The target was the toxin YoeB: MNIEFTPEGWEDYLWFQQNDKAGLKRINLLIKSIQREPFDGLGKPEPLKHNLSGFWSRRITGEHRLVYAVEDDEIRVVMCRYHY

The starting nanobody, numbered sequentially along its chain, was: QVQLVESGGGLVQPGGSLRLSCAASGFTISKGTMTWVRQAPGKGPEWIATIYLKDPTNYADSTKGRFTISRDNAKNTLYLQMTSLKPEDTALYYCARLELSRLTLGTPYYRGPGTQVTVSS

Predicted complex (target, then binder):
């Protein structure tokens, strides 16, 4: 399954690369888990509700969430910094 | 050209059931996330249910346990089975494919014109 980052998601990923290497390693493990099982696995996957319906989240830390969508054999990462 | 066309609405008594259909053309509904939304007169849009690629579903609390979202990939059609209908379920119901490139539900990528459901004695 292919991985796509939105511009905002990529900006967040680069922030972790420069500022939080442990968080980056966690994000990478979560992405691999999503590729294996998009809706189950590491990080307490949960479907988002209301105005965020269509997206899923995984826990990076207490402060940070990985927010993604799965469309047509693609995983799209839209956010990986802060809470939504 | 993408089209979504809803059907199956109508007048039904409280406690009744309806099955809404959403026929899709111009894209394959099994390849993405599909959603039902309703809008009652004078109110904003209310998310009802979402079906994700392959299996998972998610429901609003107001309809959980009474409504079931499903799809038939062979017919390229999305369904909403509604049971135990209440007067407060009266609304225009439409299916949508959401814009999932930003964290917002306010801008459907595609939606249909909707089908009216009226629950009244």
């Amino acid at each position: 399954m292919n991985i796509e980052f939105t511009p905002e998601g990529w900006e967040d990923y680069l922030w972790f690369q420069q500022n939080d290497k442990a968080g980056l390693k966690r994000i990478n493990l979560l992405i691999k888990s999503i590729q294996r099982e998009p809706f189950d696995g590491l990080g307490k996957p949960e479907p988002l509700k209301h105005n965020l319906s269509g997206f899923w989240s995984r826990r990076i830390t207490g402060e940070h969430r990985l927010v993604y969508a799965v469309e047509d054999d693609e995983i799209r990462v839209v956010m990986c910094r802060y809470h939504y | 050209q993408v089209q979504l066309v809803e059907s199956g609405g109508g007048l039904v008594q409280p406690g009744g059931s309806l099955r809404l259909s959403c026929a899709a053309s111009g894209f394959t509904i099994s390849k993405g996330t599909m959603t039902w939304v309703r809008q009652a007169p004078g109110k904003g849009p209310e998310w009802i249910a979402t079906i994700y690629l392959k299996d998972p579903t998610n429901y609003a609390d107001s309809t959980k346990g009474r409504f079931t979202i499903s799809r038939d990939n062979a017919k390229n059609t999305l369904y909403l089975q509604m049971t135990s209908l209440k007067p407060e379920d009266t609304a225009l119901y439409y299916c949508a494919r959401l814009e999932l490139s930003r964290l917002t539900l306010g801008t459907p990528y595609y939606r249909g014109p909707g089908t009216q459901v009226t629950v009244s004695s």

All structures and effects on binding described here were computed predictions, not measurements.

## Round 1: L100Y

With L100Y, the modelled interface deteriorated sharply, and the starting design remained the reference, the best design so far. Leu100, in the binder's CDR3 loop, had rested against target Gly54, Phe55, Ala69 and Glu71. The variant could not be placed reliably, so a poor fit of tyrosine's polar tip was only a possible cause.

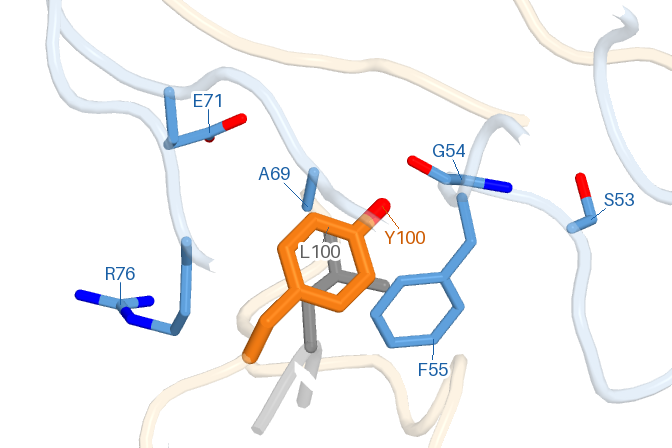
L100Y beside target Gly54, Phe55, Ala69 and Glu71, with the old side chain gray, the new one orange and target residues blue. Here and below, any dashes link polar atoms that lie close in one sampled model; the text counts only contacts that most of the models share.

## Round 2: Y52E+N58V+R102V

Y52E+N58V+R102V was predicted to diminish binding greatly and was discarded. In CDR2, Tyr52 had lain against target Phe39, Pro47 and Trp56 and hydrogen-bonded to the Gly54 backbone, while binder Asn58 bonded to the backbone of target Leu48. CDR3's Arg102 had only grazed target Phe55. No dependable complex emerged. Putting a charge against a nonpolar patch was plausibly costly, but the substitutions were not tested separately.

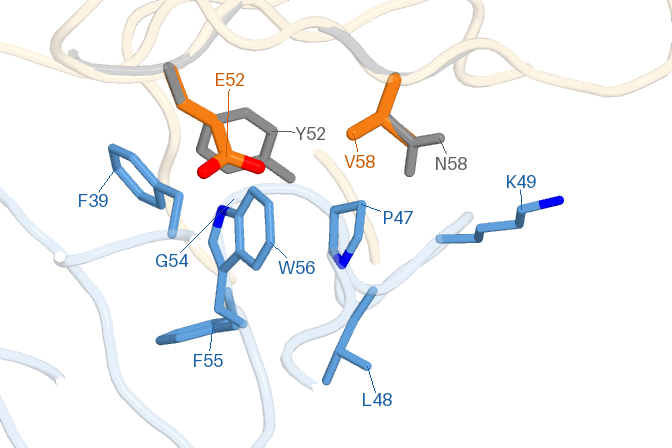
Y52E and N58V, superimposed on the earlier pose, near target Phe39, Pro47, Leu48 and Trp56.

## Round 3: T50Y

The modelled interaction got much weaker with T50Y, leaving the reference unchanged. The small hydroxyl side chain of Thr50, in CDR2, had hydrogen-bonded to target Ser53. Tyrosine holds its hydroxyl much farther out and may have crowded the site, although the variant's placement was too uncertain to tell.

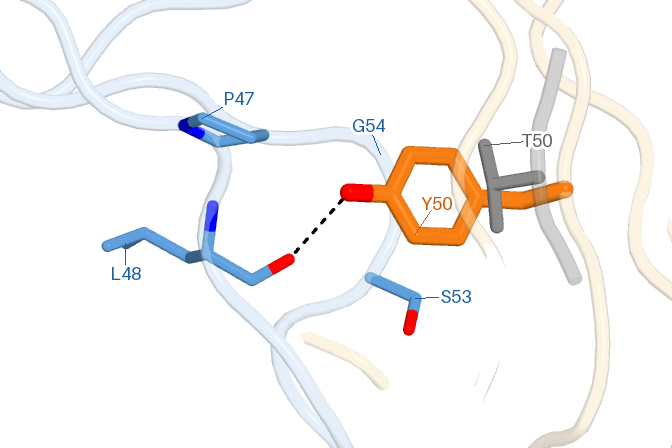
T50Y with target Pro47, Leu48, Ser53 and Gly54.

## Round 4: N58P

N58P was expected to reduce affinity severely and was dropped. CDR2's Asn58 had touched target Pro47 and hydrogen-bonded to the Leu48 backbone. Proline cannot donate a hydrogen bond and also constrains the chain. Either could have mattered, but there was no trustworthy pose to inspect.

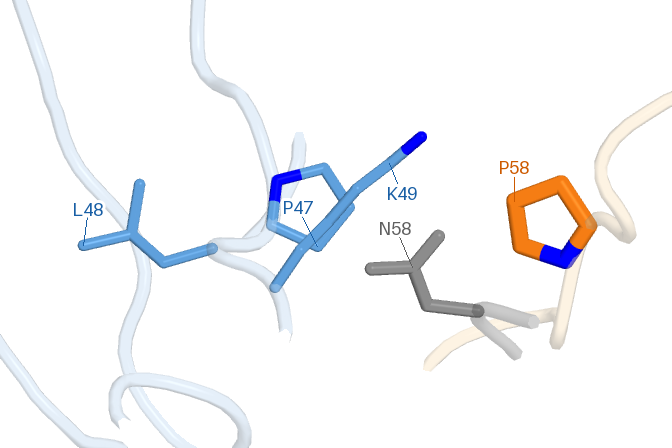
N58P, superimposed on the earlier pose, beside target Pro47, Leu48 and Lys49.

## Round 5: L53I+L100F+S101R

The modelled interface improved with L53I+L100F+S101R, which became the reference. In CDR2, Ile53 kept leucine's contacts with target Phe39 and Val70 and added Asp72. In CDR3, Phe100 met the same target residues as leucine had, Arg101 made only glancing contact, like serine before it, and Leu103 lost target Val67. A ring without tyrosine's hydroxyl may have suited position 100, though the gain belonged to the combination.

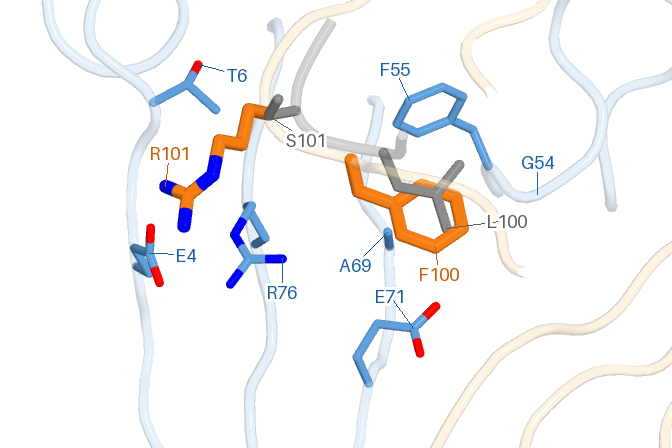
L100F and S101R among target Glu4, Phe55, Ala69, Glu71 and Arg76.

## Round 6: K54G

K54G left predicted binding essentially unchanged and was not kept. Neither lysine nor glycine at this CDR2 position engaged the target consistently, which suggested a dispensable side chain. Elsewhere, binder Ile53 exchanged target Phe39 for Glu71, and binder Phe100 reached target Glu74 and Arg76.

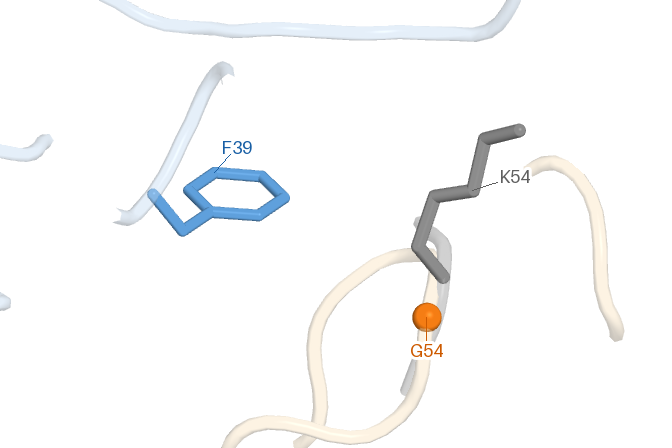
K54G near target Phe39.

## Round 7: T33Q

T33Q made the modelled interaction far weaker, so the reference stood. Thr33, in CDR1, had brushed target Gly54 and Val70, whereas the longer glutamine pressed against Gly54. Binder Phe100 lost target Ala69 and met Ser53. The extra length may have disturbed the seating of CDR3, outweighing a new salt bridge from binder Arg101 to target Glu4.

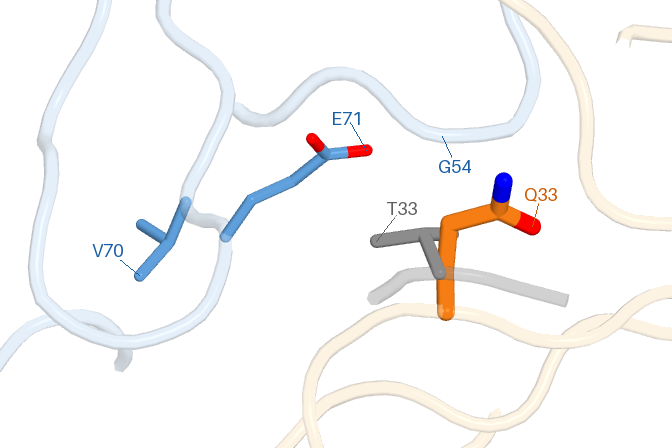
T33Q with target Gly54, Val70 and Glu71.

## Round 8: G32K+Y52F+R101K

G32K+Y52F+R101K was predicted to diminish binding and was set aside. In CDR1, Lys32 formed a salt bridge with target Asp72, where glycine had only skimmed Glu71, while CDR3's Lys101 lost arginine's faint contacts. Binder Phe52 preserved the ring contacts but, lacking a hydroxyl, lost the hydrogen bond to target Gly54. Binder Trp47 and Thr50 also lost their bonds to target Ser53. These losses may have outweighed the new charge pair.

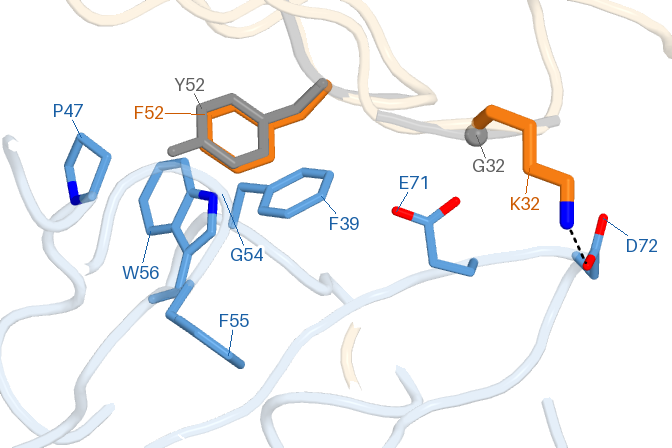
Y52F and G32K with target Phe39, Gly54, Trp56 and Asp72.

## Round 9: L103Y

Under L103Y, the modelled interface deteriorated markedly, and the variant was rejected. CDR3's Leu103 had leaned on target Phe55, but tyrosine lay against Thr6 and Pro7 instead, and binder Gly106 gained a backbone hydrogen bond with target Asn51. The rearrangement suggested that the ring was too bulky for the original site.

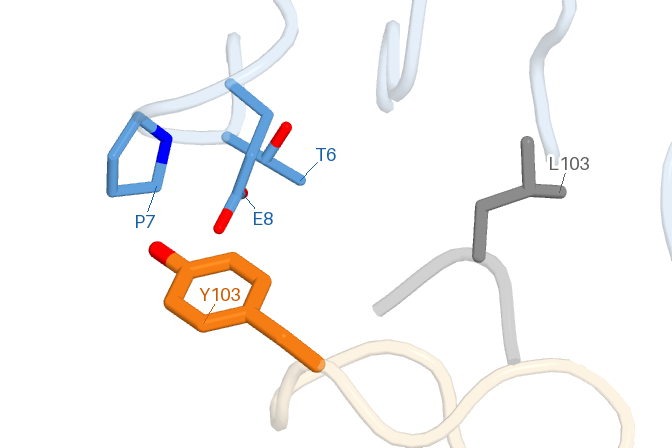
L103Y near target Thr6, Pro7 and Glu8, with the old binder superimposed on the new pose.

## Round 10: F100R+R102H+L105Y

Expected affinity stayed about level with F100R+R102H+L105Y, so the reference was retained. Within CDR3, Arg100 gave up target Ala69 and Glu71, lay along Leu52, Gly54 and Phe55, and hydrogen-bonded to the Asn51 and Ser53 backbones. Its own backbone bonded to target Arg76. Binder His102 made only light contact, and position 105 still had no lasting partner. The new polar interactions may have compensated for the missing ring.

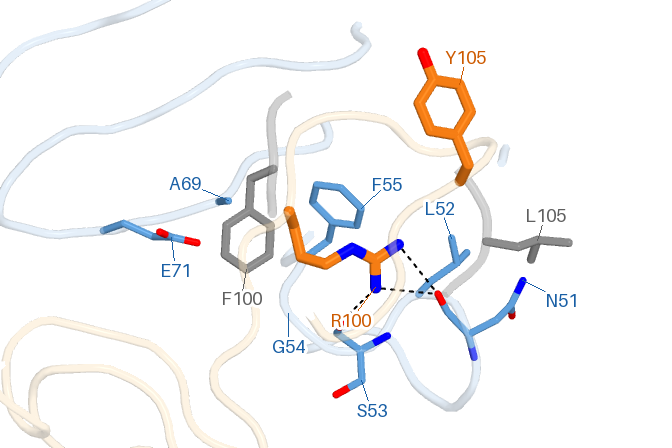
F100R and L105Y with target Asn51, Leu52, Ser53, Gly54 and Phe55.

## Round 11: F100V

The modelled interaction got weaker with F100V, which was not adopted. Valine kept target Ala69 and Glu71 and added Arg76, but lost Gly54 and Phe55. This short, branched side chain probably could not span the surface that the binder's phenylalanine had covered.

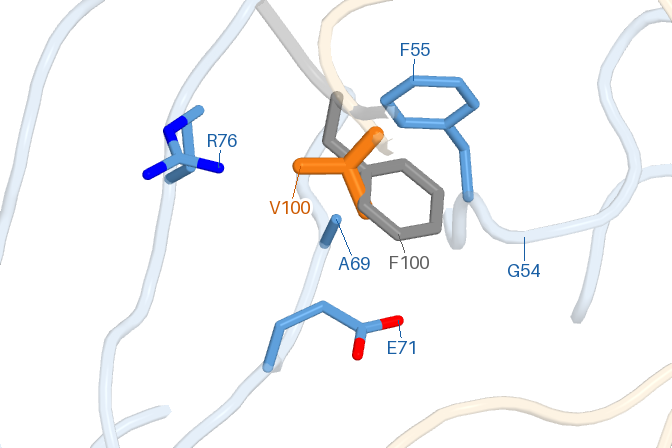
F100V among target Gly54, Phe55, Ala69, Glu71 and Arg76.

## Round 12: L103A

L103A was predicted to boost binding and joined the reference. Alanine still touched target Phe55, and its backbone now hydrogen-bonded to target Arg76. Binder Phe100 also gained target Glu74, Ile75 and Arg76. Together with the tyrosine result, this suggested that less bulk at position 103 let CDR3 settle against that target strand.

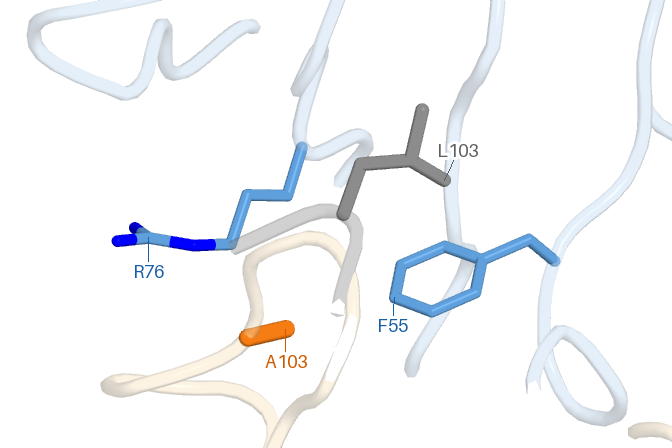
L103A beside target Phe55 and Arg76, with the old binder superimposed on the new pose.

## Round 13: I53T+F100L+S101 restored

I53T+F100L+R101S was expected to reduce affinity and was not carried forward. Binder Thr53 scarcely reached target Phe39 and Val70, which isoleucine had covered. Binder Leu100 retained target Ala69 and Glu71 but lost the ring's wider packing against Val70 and Glu74 through Arg76. Binder Ser101 could not keep the salt bridges that arginine by then made with target Glu4 and Glu74. Both nonpolar and charged losses could have contributed.

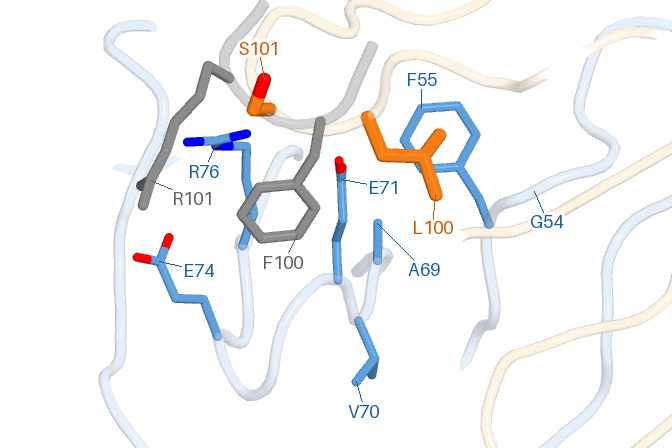
F100L and R101S with target Ala69, Val70, Glu71, Glu74 and Arg76.

## Round 14: E99D

With E99D, the modelled interaction got stronger, giving a new reference. Neither acidic residue at this CDR3 position held a persistent target contact. However, binder Leu105 gained target Phe55, and binder Tyr109 hydrogen-bonded to the backbone of target Gly54. The shorter side chain may have acted indirectly, through loop shape.

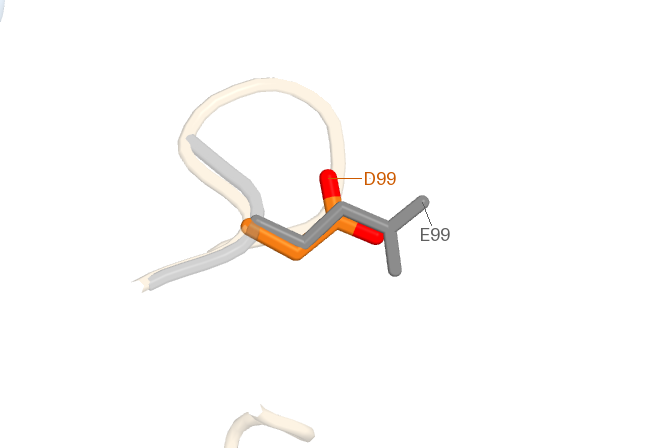
E99D, with no target residue near enough to be drawn.

## Round 15: L98T

L98T was predicted to diminish binding substantially and was discarded. CDR3's Leu98 had sat against target Gly54, whereas the smaller, more polar threonine merely grazed Glu71. Binder Phe100 exchanged target Glu74 and Ile75 for Gly54, and binder Ala103 lost its bond to target Arg76. Leucine therefore seemed to help position its neighbors.

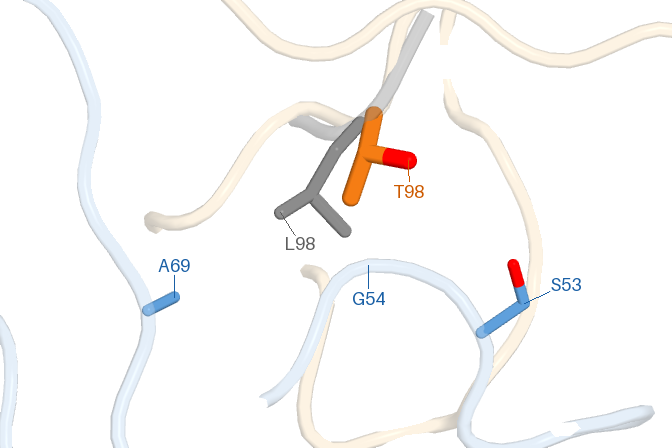
L98T near target Ser53, Gly54 and Ala69.

## Round 16: T107G

T107G was expected to enhance affinity and was kept. Threonine and glycine at this CDR3 position both made only marginal contact with target Phe55. Binder Asp61 lost its salt bridge to target Lys49, and binder Leu98 and Tyr109 lost their interactions with target Gly54. The contacts did not explain the gain, though glycine's backbone freedom might have eased the loop.

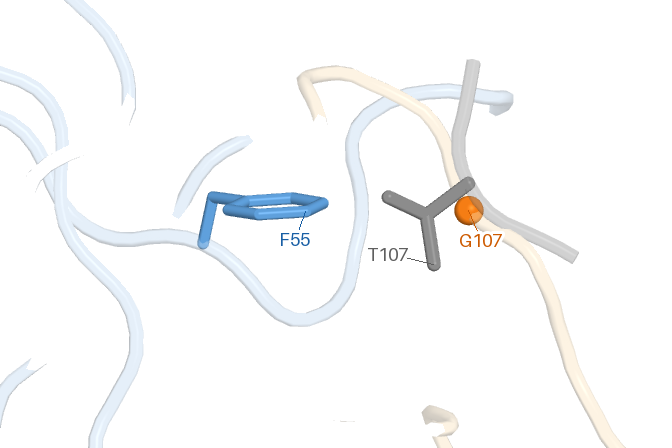
T107G beside target Phe55.

## What YoeB wants from a binder

The best design carried L53I+E99D+L100F+S101R+L103A+T107G, and its confidently modelled interface was far better than the starting one. Its sequence was: QVQLVESGGGLVQPGGSLRLSCAASGFTISKGTMTWVRQAPGKGPEWIATIYIKDPTNYADSTKGRFTISRDNAKNTLYLQMTSLKPEDTALYYCARLDFRRATLGGPYYRGPGTQVTVSS

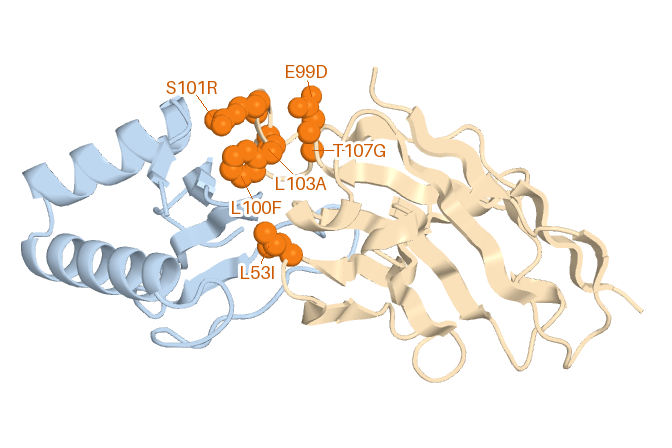
The final complex, with the target pale blue, the binder pale orange and side chains that differ from the start as orange spheres.

In CDR2, the predictions favored nonpolar cover from Tyr52, Ile53 and Pro56 around target Phe39 and Trp56. They also favored preserving the hydrogen bonds from binder Tyr52 and Asn58 to the target backbone, and from binder Thr50 and framework Trp47 to target Ser53. Binder Lys31 and Arg97 paired with target Asp72 and Glu71, respectively, although neither was varied.

In CDR3, the predictions favored a large side chain at 100, with phenylalanine lying along the target strands from Ala69 to Arg76, plus leucine at 98 and alanine at 103 beside target Phe55. Aspartate at 99 and glycine at 107 appeared to help indirectly. The changes to avoid, by these predictions, were extra bulk at binder positions 33, 50 and 103, proline at 58, threonine at 98, and tyrosine or valine at 100.